Researcher: The target is a thioredoxin-dependent peroxiredoxin from Actinomycetota.

Target sequence: MSIRLEPGDTAPDFTLTDDTGAPVSLADFHGRKVILYAYPKAMTPGCTTQACDFTESLDRLQGEGYDVVGVSPDSPASLAKFRERDHLTIRLLSDPDKAMLTAYGAFGEKKNYGKVVQGVIRSTFVVDEAGKIANAWYNVKATGHVAKLRRDLGLD

Starting nanobody, numbered sequentially: QVQLVESGGGLVQAGASLRLSCAASGSEFNSRNSLVGWYRQAPGKQRELVAAIFNRNGATNYADSVKGRFTISRDRAKNMVYLQMNSLKPEDTAVYYCNFYLFGAKSQGQSWGQGTQVTVSS

The two are predicted to dock like this:
């Protein structure tokens, strides 16, 4: 049995520190749509591909009314290095104790070489203008994710 | 607002058991769209998830290091959450915190207790 969010659920609230040290909460996005995505670890190949793809699509997504926010257990300092190294323009939030990730069902049991372990589950959520989950995708692939997300949202 | 008070910590020998209790007050503690859990923090370490239970469906989440040894449970009638800790190891030494996470966009959704110390000697 797994923690999972479903469309229509009230999105779990949070206040997390971004890579500049500033507090960012879910309430900051009230009145707008936001894509929240969970990834395991900054500056690894898959997570870099995903973040770069989101950065590349950011203007178009914002034009469609979506903000983009990435969440990982990395420290704010590590996220700042990630932004600088890979020229990222999306929001990057730090959840070092994984409380927010756990509440979203993005941290929990996963298979690693046939063994069940605890880890960050690569996930993407769309939170609507009223703070409700519009979409929740778990176990997403890093490669090609943003293109698939745009198709699933009916954007092109 | 939910208030949380932990109890049951102490000094024990390796291999012993302890049961931590978290007493909650507040009207929202039994909300179906909430997560109750135990976290721990050892000196110099990041606070980490130990165990959590999702109130909607009873789903649980355990850290790999405690799976099979620790069990989270709750008593809805008494507004209590428990952590049964068996086969304790020196590595389990930490301050243990109860956490309540209420889902919603309008306010900070987390409440934390003050913590209870668990010390496991070898």
């Amino acid at each position: 049995m797994s923690i999972r969010l479903e469309p229509g659920d009230t999105a779990p609230d949070f206040t997390l520190t971004d890579d500049t040290g500033a507090p960012v909460s879910l309430a900051d996005f009230h009145g707008r749509k936001v894509i929240l995505y969970a990834y395991p670890k900054a500056m690894t190949p898959g997570c870099t591909t995903q973040a770069c793809d989101f950065t590349e699509s950011l203007d178009r997504l914002q034009g469609e009314g979506y903000d983009v926010v990435g969440v990982s257990p990395d420290s704010p300092a590590s996220l700042a290095k990630f932004r600088e190294r890979d020229h990222l323009t999306i929001r990057l939030l730090s959840d070092p104790d994984k409380a927010m990730l756990t509440a979203y069902g993005a941290f929990g049991e996963k298979k690693n070489y046939g063994k069940v372990v605890q880890g960050v589950i690569r996930s993407t959520f769309v939170v609507d203008e009223a703070g409700k989950i519009a979409n929740a995708w778990y176990n997403v692939k890093a490669t090609g994710h943003v293109a698939k997300l745009r198709r699933d949202l009916g954007l092109d | 607002q939910v208030q949380l008070v932990e109890s049951g910590g102490g000094l024990v020998q390796a291999g012993a058991s302890l049961r931590l209790s978290c007493a909650a007050s507040g009207s929202e503690f039994n909300s179906r769209n909430s997560l109750v859990g135990w976290y721990r923090q050892a000196p110099g370490k990041q606070r980490e998830l130990v165990a959590a239970i999702f109130n909607r469906n009873g789903a649980t989440n355990y850290a790999d290091s405690v799976k099979g040894r620790f069990t989270i449970s709750r008593d809805r009638a008494k507004n209590m959450v428990y952590l049964q800790m068996n086969s304790l190891k020196p590595e389990d030494t930490a301050v243990y915190y109860c956490n309540f996470y209420l889902f919603g966009a309008k306010s900070q959704g987390q409440s934390w207790g003050q913590g209870t110390q668990v010390t496991v000697s070898s």

Modeller: Every structure and binding outcome here comes from prediction, and none from measurement.

Researcher: What does A59M, in the nanobody's CDR2, do?

Modeller: The modelled interface deteriorates sharply. In the parent, A59 rests against the target's N-terminal M1 and S2. With methionine there is no reliable docking arrangement, so the new contacts are unknown, though the longer side chain may lack room.

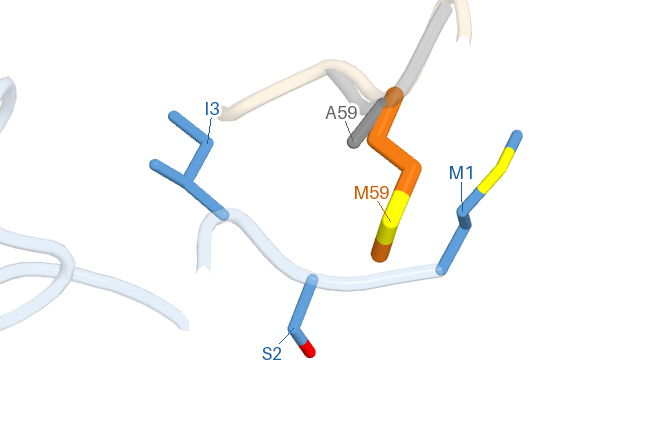
A59M is overlaid on the parent's pose, with the old side chain gray, the new one orange and target residues M1, S2 and I3 blue. Dashes in these pictures mark polar contacts in a single prediction; only those that persist from model to model count as bonds in the text.

Researcher: And A59F at the same position?

Modeller: Again there is a large deterioration. Phenylalanine puts a rigid ring where alanine's methyl group meets target M1 and S2, and the complex cannot be placed with confidence. Added nonpolar bulk seems unwelcome here.

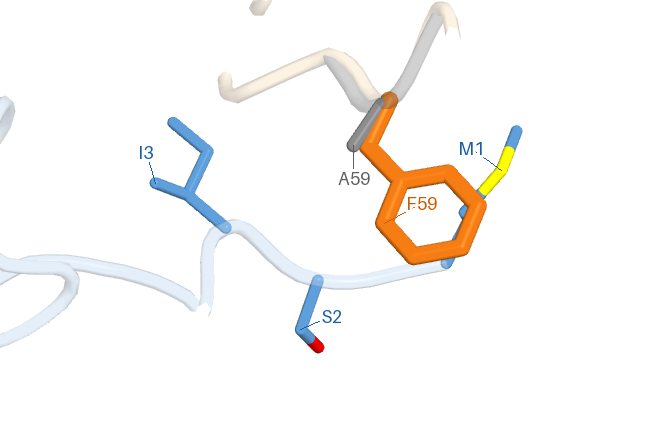
A59F is overlaid on the parent's pose beside target M1, S2 and I3.

Researcher: How does A59V/Y101L fare?

Modeller: The modelled interface deteriorates greatly. The parent's Y101, in CDR3, lies against target loop residues P12 and D13 and helical A99, M100 and A103, and hydrogen-bonds to the D13 backbone. Leucine has neither ring nor hydroxyl, while valine enlarges binder position 59. No dependable pose emerges, and either mutation could be responsible.

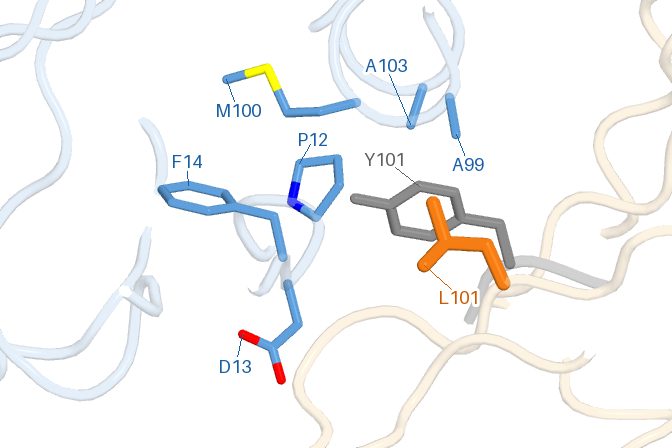
Y101L is shown among target P12, D13, F14, A99, M100 and A103.

Researcher: What about G109E in CDR3?

Modeller: It causes a steep deterioration. Binder G109 only grazes target D13, and the candidate has no trustworthy pose. Glutamate might bring a repelling charge near that aspartate, or the loop might need glycine's flexibility.

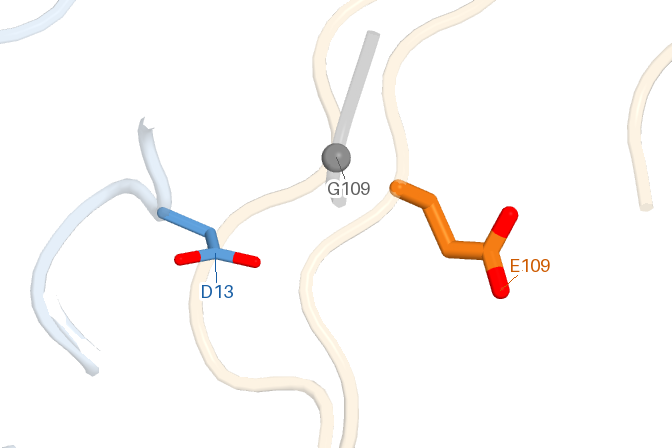
G109E is superimposed on the parent's pose near target D13.

Researcher: What happens with F54Q in CDR2?

Modeller: The modelled interface improves greatly, and this candidate becomes the parent. Phenylalanine simply leans on target I3. Glutamine keeps that contact and adds a hydrogen bond to the backbone of target R4. Nearby, binder R56 also bonds to the R4 backbone, A59 reaches target I3, and T60 forms a main-chain hydrogen bond with target M1. An amide probably suits this stretch because it can pair with exposed peptide groups, which a phenyl ring leaves unsatisfied.

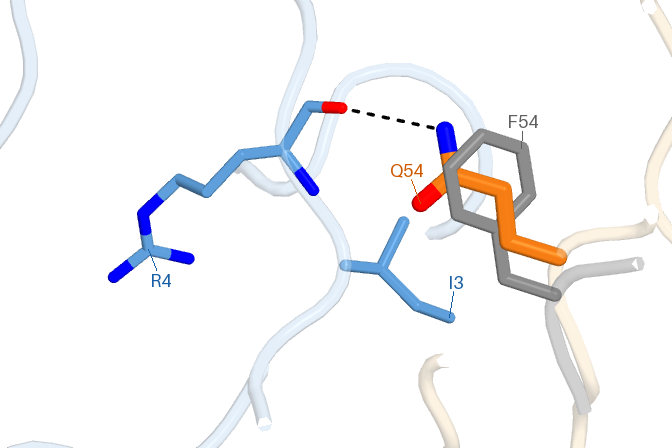
F54Q appears beside target I3 and R4.

Researcher: On that parent, what does A59S give?

Modeller: The modelled interface deteriorates. Serine touches target M1 and I3 just as alanine does, so the contacts do not explain the difference. Taken with the larger replacements, it suggests that this position prefers a side chain both small and nonpolar.

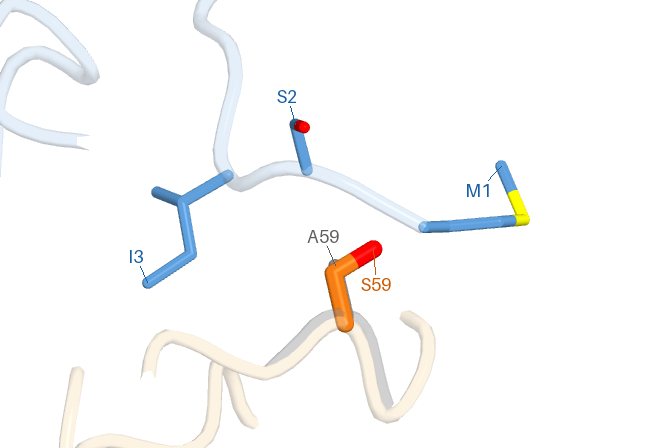
A59S is shown with target M1, S2 and I3.

Researcher: And N57G/F103Y, which spans CDR2 and CDR3?

Modeller: That pair brings a deterioration. Binder N57 brushes target M1, whereas glycine has no lasting contact. The binder's ring at 103 shifts from target T10, P12 and A103 to L5, D9 and P12. Main-chain hydrogen bonds from binder T60 to target M1 and binder G104 to target A11 disappear, as does Y101's packing against target D13. This candidate cannot separate the effects of its mutations.

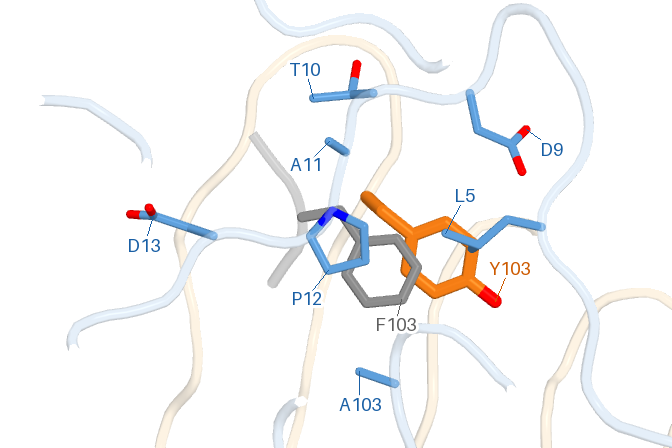
F103Y is shown with target L5, D9 through D13, and A103.

Researcher: What does L35T do in CDR1?

Modeller: The modelled interface deteriorates severely. L35 bridges target I3 and the helical T102 and A103. Threonine is shorter and more polar, so it probably cannot fill that space, although the candidate's pose is too uncertain to show this.

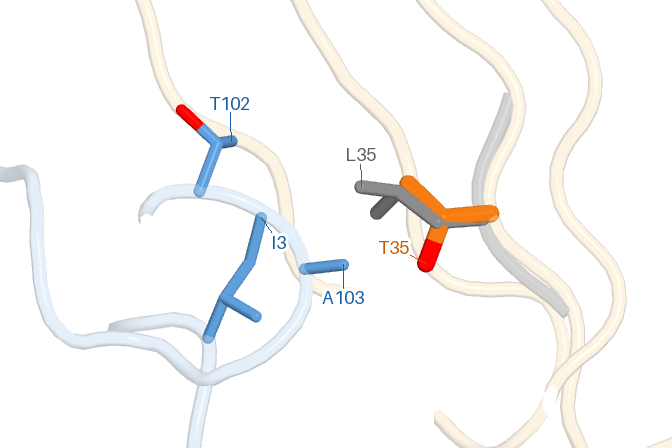
L35T is overlaid on the parent's pose with target I3, T102 and A103.

Researcher: How about S107G in CDR3?

Modeller: The modelled interface improves, so S107G joins F54Q in the parent. Serine makes only glancing contact with target D13, while glycine hydrogen-bonds to it through the binder's backbone. Losing the side chain may let the loop turn so that a peptide group faces the aspartate.

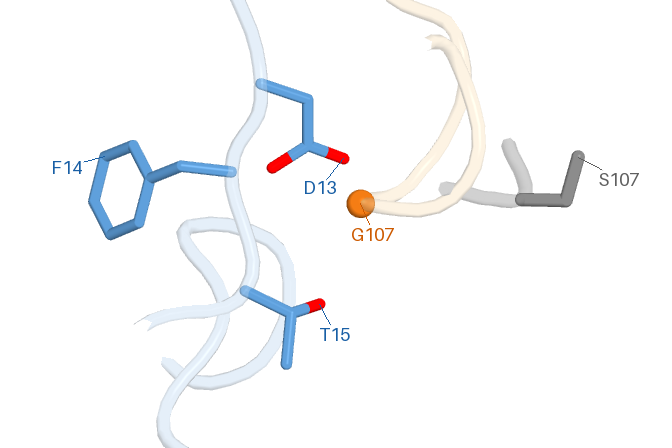
S107G is shown near target D13, F14 and T15, with the earlier binder laid onto the new pose.

Researcher: What comes of L35Y/G107A?

Modeller: A large deterioration follows, with no credible pose. Tyrosine puts a bulky ring where leucine fits against target I3, T102 and A103. Alanine restricts the binder backbone that bonds to target D13. Crowding and lost flexibility are both plausible, and neither is isolated here.

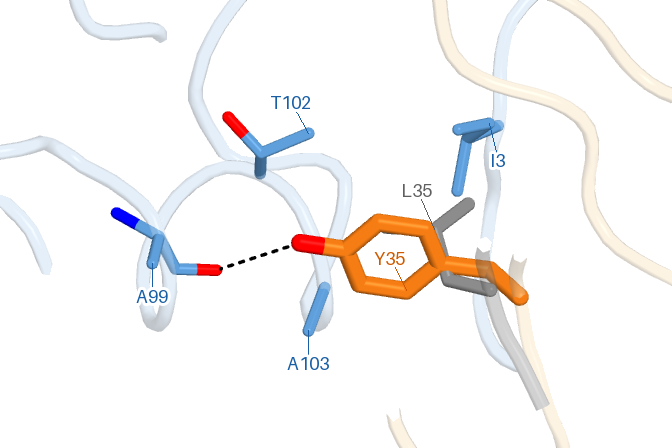
L35Y appears with target I3, A99, T102 and A103.

Researcher: And N61S/F103N?

Modeller: The modelled interface deteriorates heavily. In the parent, N61 of CDR2 hydrogen-bonds to target Q118 and the backbone of target F107, both in strands, while binder F103 covers target T10, P12 and A103. Serine may be too short for those bonds, and asparagine gives up the aromatic surface. Without a reliable pose or separate mutations, their shares are unknown.

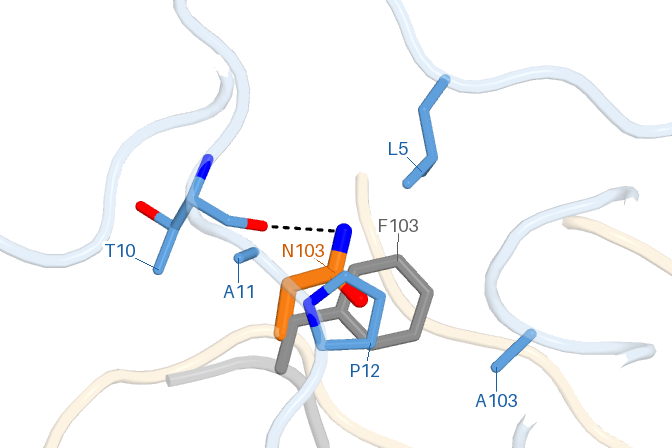
F103N is shown among target L5, T10, A11, P12 and A103.

Researcher: What does N57G do alone?

Modeller: On its own it makes the modelled interface deteriorate. In this parent N57 rests against target M1, and glycine holds no stable contact, so the side chain seems to help secure the target's N-terminus. N57G could therefore account for some of the N57G/F103Y result, leaving the effect of F103Y unresolved.

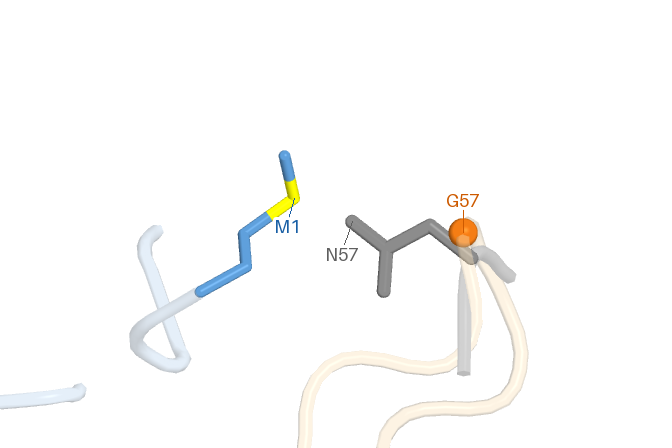
N57G is shown next to target M1.

Researcher: How does N61Y turn out?

Modeller: The deterioration is large. Tyrosine lies against target F107, G108 and Q118, but asparagine's hydrogen bonds are gone. The binder's framework also loses packing: Y39 with target A99, Q46 with target P96, and L49 with target F107. The ring may prop the surfaces apart where a compact amide lets them close.

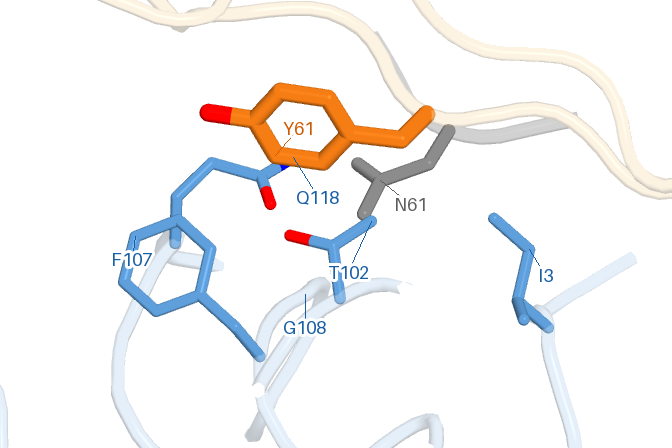
N61Y appears among target I3, T102, F107, G108 and Q118.

Researcher: What about G104I/K106Y, both in CDR3?

Modeller: With these the modelled interface improves, and both pass into the parent. Lysine scarcely reaches target D13, whereas Y106 settles against target L26, A27, H30, A130 and G131 and hydrogen-bonds to the G131 backbone. Binder position 104 switches its main-chain hydrogen bond from target A11 to D13, and binder A105 now meets G131. In exchange, binder T60 loses its bond to target M1, and F103 its contact with target T10. Tyrosine's broad ring plausibly suits the partly nonpolar new patch, but neither mutation can be credited alone.

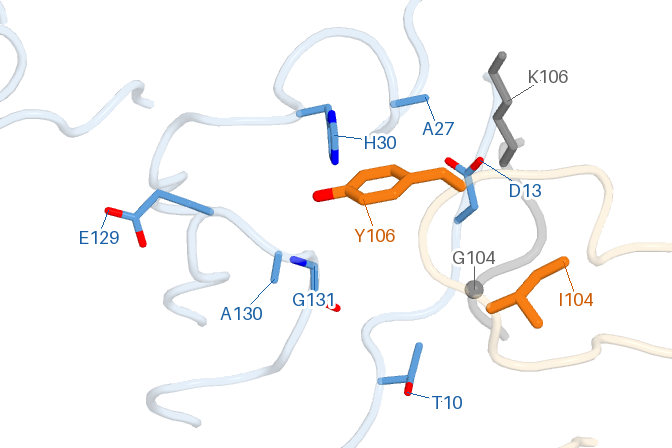
G104I/K106Y is shown with target T10, D13, A27, H30, E129, A130 and G131.

Researcher: What does A105M do, between those two?

Modeller: The modelled interface deteriorates. Methionine adds target A130 to alanine's contact with G131, and binder L49 gains target T102. However, binder Y106 loses target L26 and A130, and A59 loses target S2. The longer side chain may compete with the neighbouring tyrosine for the same surface.

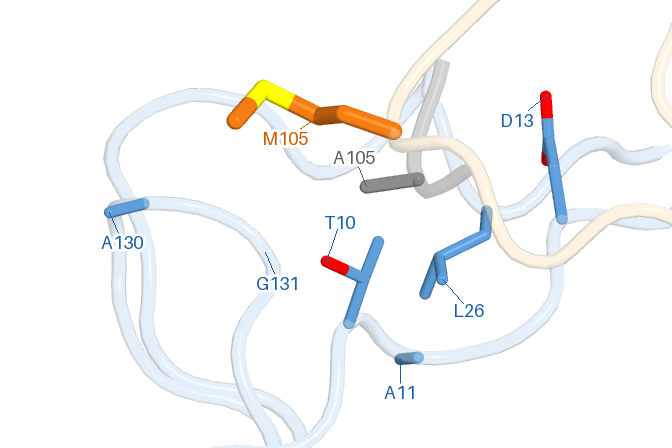
A105M appears with target T10, A11, D13, L26, A130 and G131.

Researcher: And Y101T/F103V?

Modeller: Here the modelled interface deteriorates drastically. Both parent rings touch target P12 and A103, with Y101 also bonding to the target's D13 backbone and F103 reaching target L5. Short, branched side chains probably cannot span the target's loop and helix in the same way. The candidate has no convincing pose, and the loss cannot be divided between the mutations.

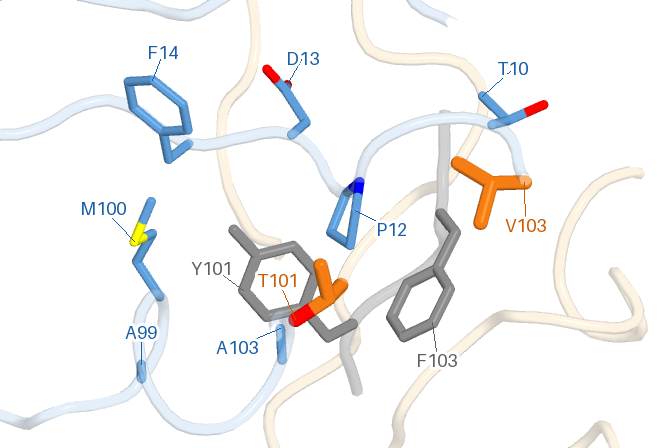
Y101T/F103V is shown with target T10, P12, D13, F14, A99, M100 and A103.

Researcher: What happens with Y101S by itself?

Modeller: It produces a major deterioration. Serine only skims target A103, giving up tyrosine's packing against target P12, D13, A99 and M100 and its hydrogen bond. Binder I104 also loses its main-chain bond to D13. New contacts from binder L49 to target T102 and binder W112 to target A99 do not compensate. Y101 appears both to anchor the binder and to position the adjoining loop.

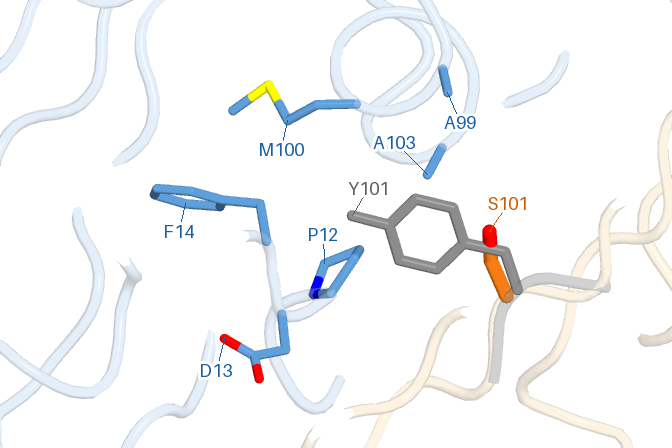
Y101S is shown among target P12, D13, F14, A99, M100 and A103.

Researcher: How does L35F fare?

Modeller: The modelled interface deteriorates sharply. Phenylalanine touches target I3, T102 and A103, as leucine does, but binder Q46 loses target P96 and binder A59 loses target S2. Those changes only partly explain so large an effect, though the ring may tilt the binder. Alongside threonine and the paired tyrosine mutation, it suggests that leucine's size and shape matter as well as its nonpolar character.

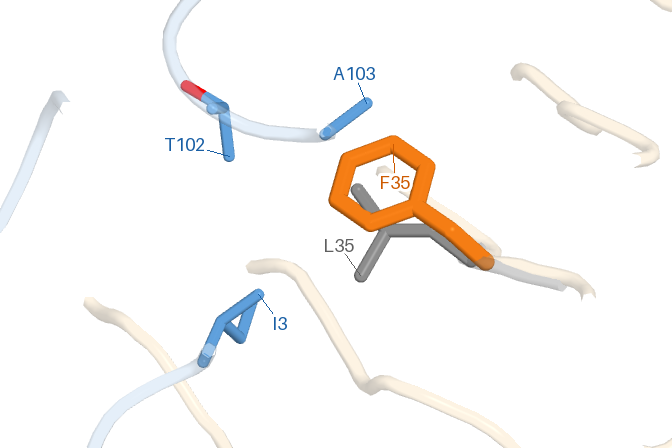
L35F appears beside target I3, T102 and A103.

Researcher: Which design is best overall?

Modeller: The one carrying F54Q/G104I/K106Y/S107G. Its modelled interface is greatly improved over the start and is predicted with confidence.

Its sequence: QVQLVESGGGLVQAGASLRLSCAASGSEFNSRNSLVGWYRQAPGKQRELVAAIQNRNGATNYADSVKGRFTISRDRAKNMVYLQMNSLKPEDTAVYYCNFYLFIAYGQGQSWGQGTQVTVSS

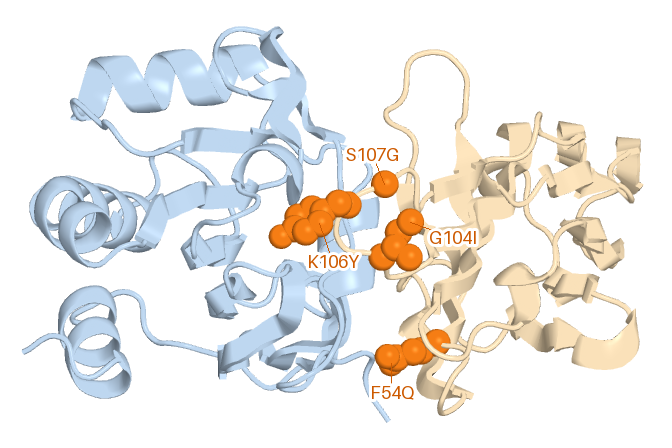
The whole final complex is shown with the target pale blue, the binder pale orange and the side chains that differ from the start as orange spheres.

Researcher: What does this target want from a binder?

Modeller: Around the target's P12 loop and the helix containing A103, the predictions favor binder L35, Y101 and F103. Leucine does better than either a small polar residue or a phenyl ring, and tyrosine supplies both broad packing and a hydrogen bond. The case for F103 is less direct, since it changes only in pairs.

Along the target's N-terminus, they favor a binder with glutamine at 54 to bond to the backbone, asparagine at 57, and a small, nonpolar alanine at 59. The target's strands are better matched by binder N61's compact amide than by a tyrosine ring. Salt bridges from binder R47, R56 and K67 to target D97, D9 and E109, respectively, are present in both the starting and final designs, but no mutation tests them.

In CDR3, the predictions favor I104 and Y106 together, with the tyrosine reaching the patch around target L26 and G131, flanked by a small A105 and a flexible G107. They disfavor extra bulk at binder positions 35, 59, 61 and 105, glutamate at 109, and trimming the side chains at 57 or 101.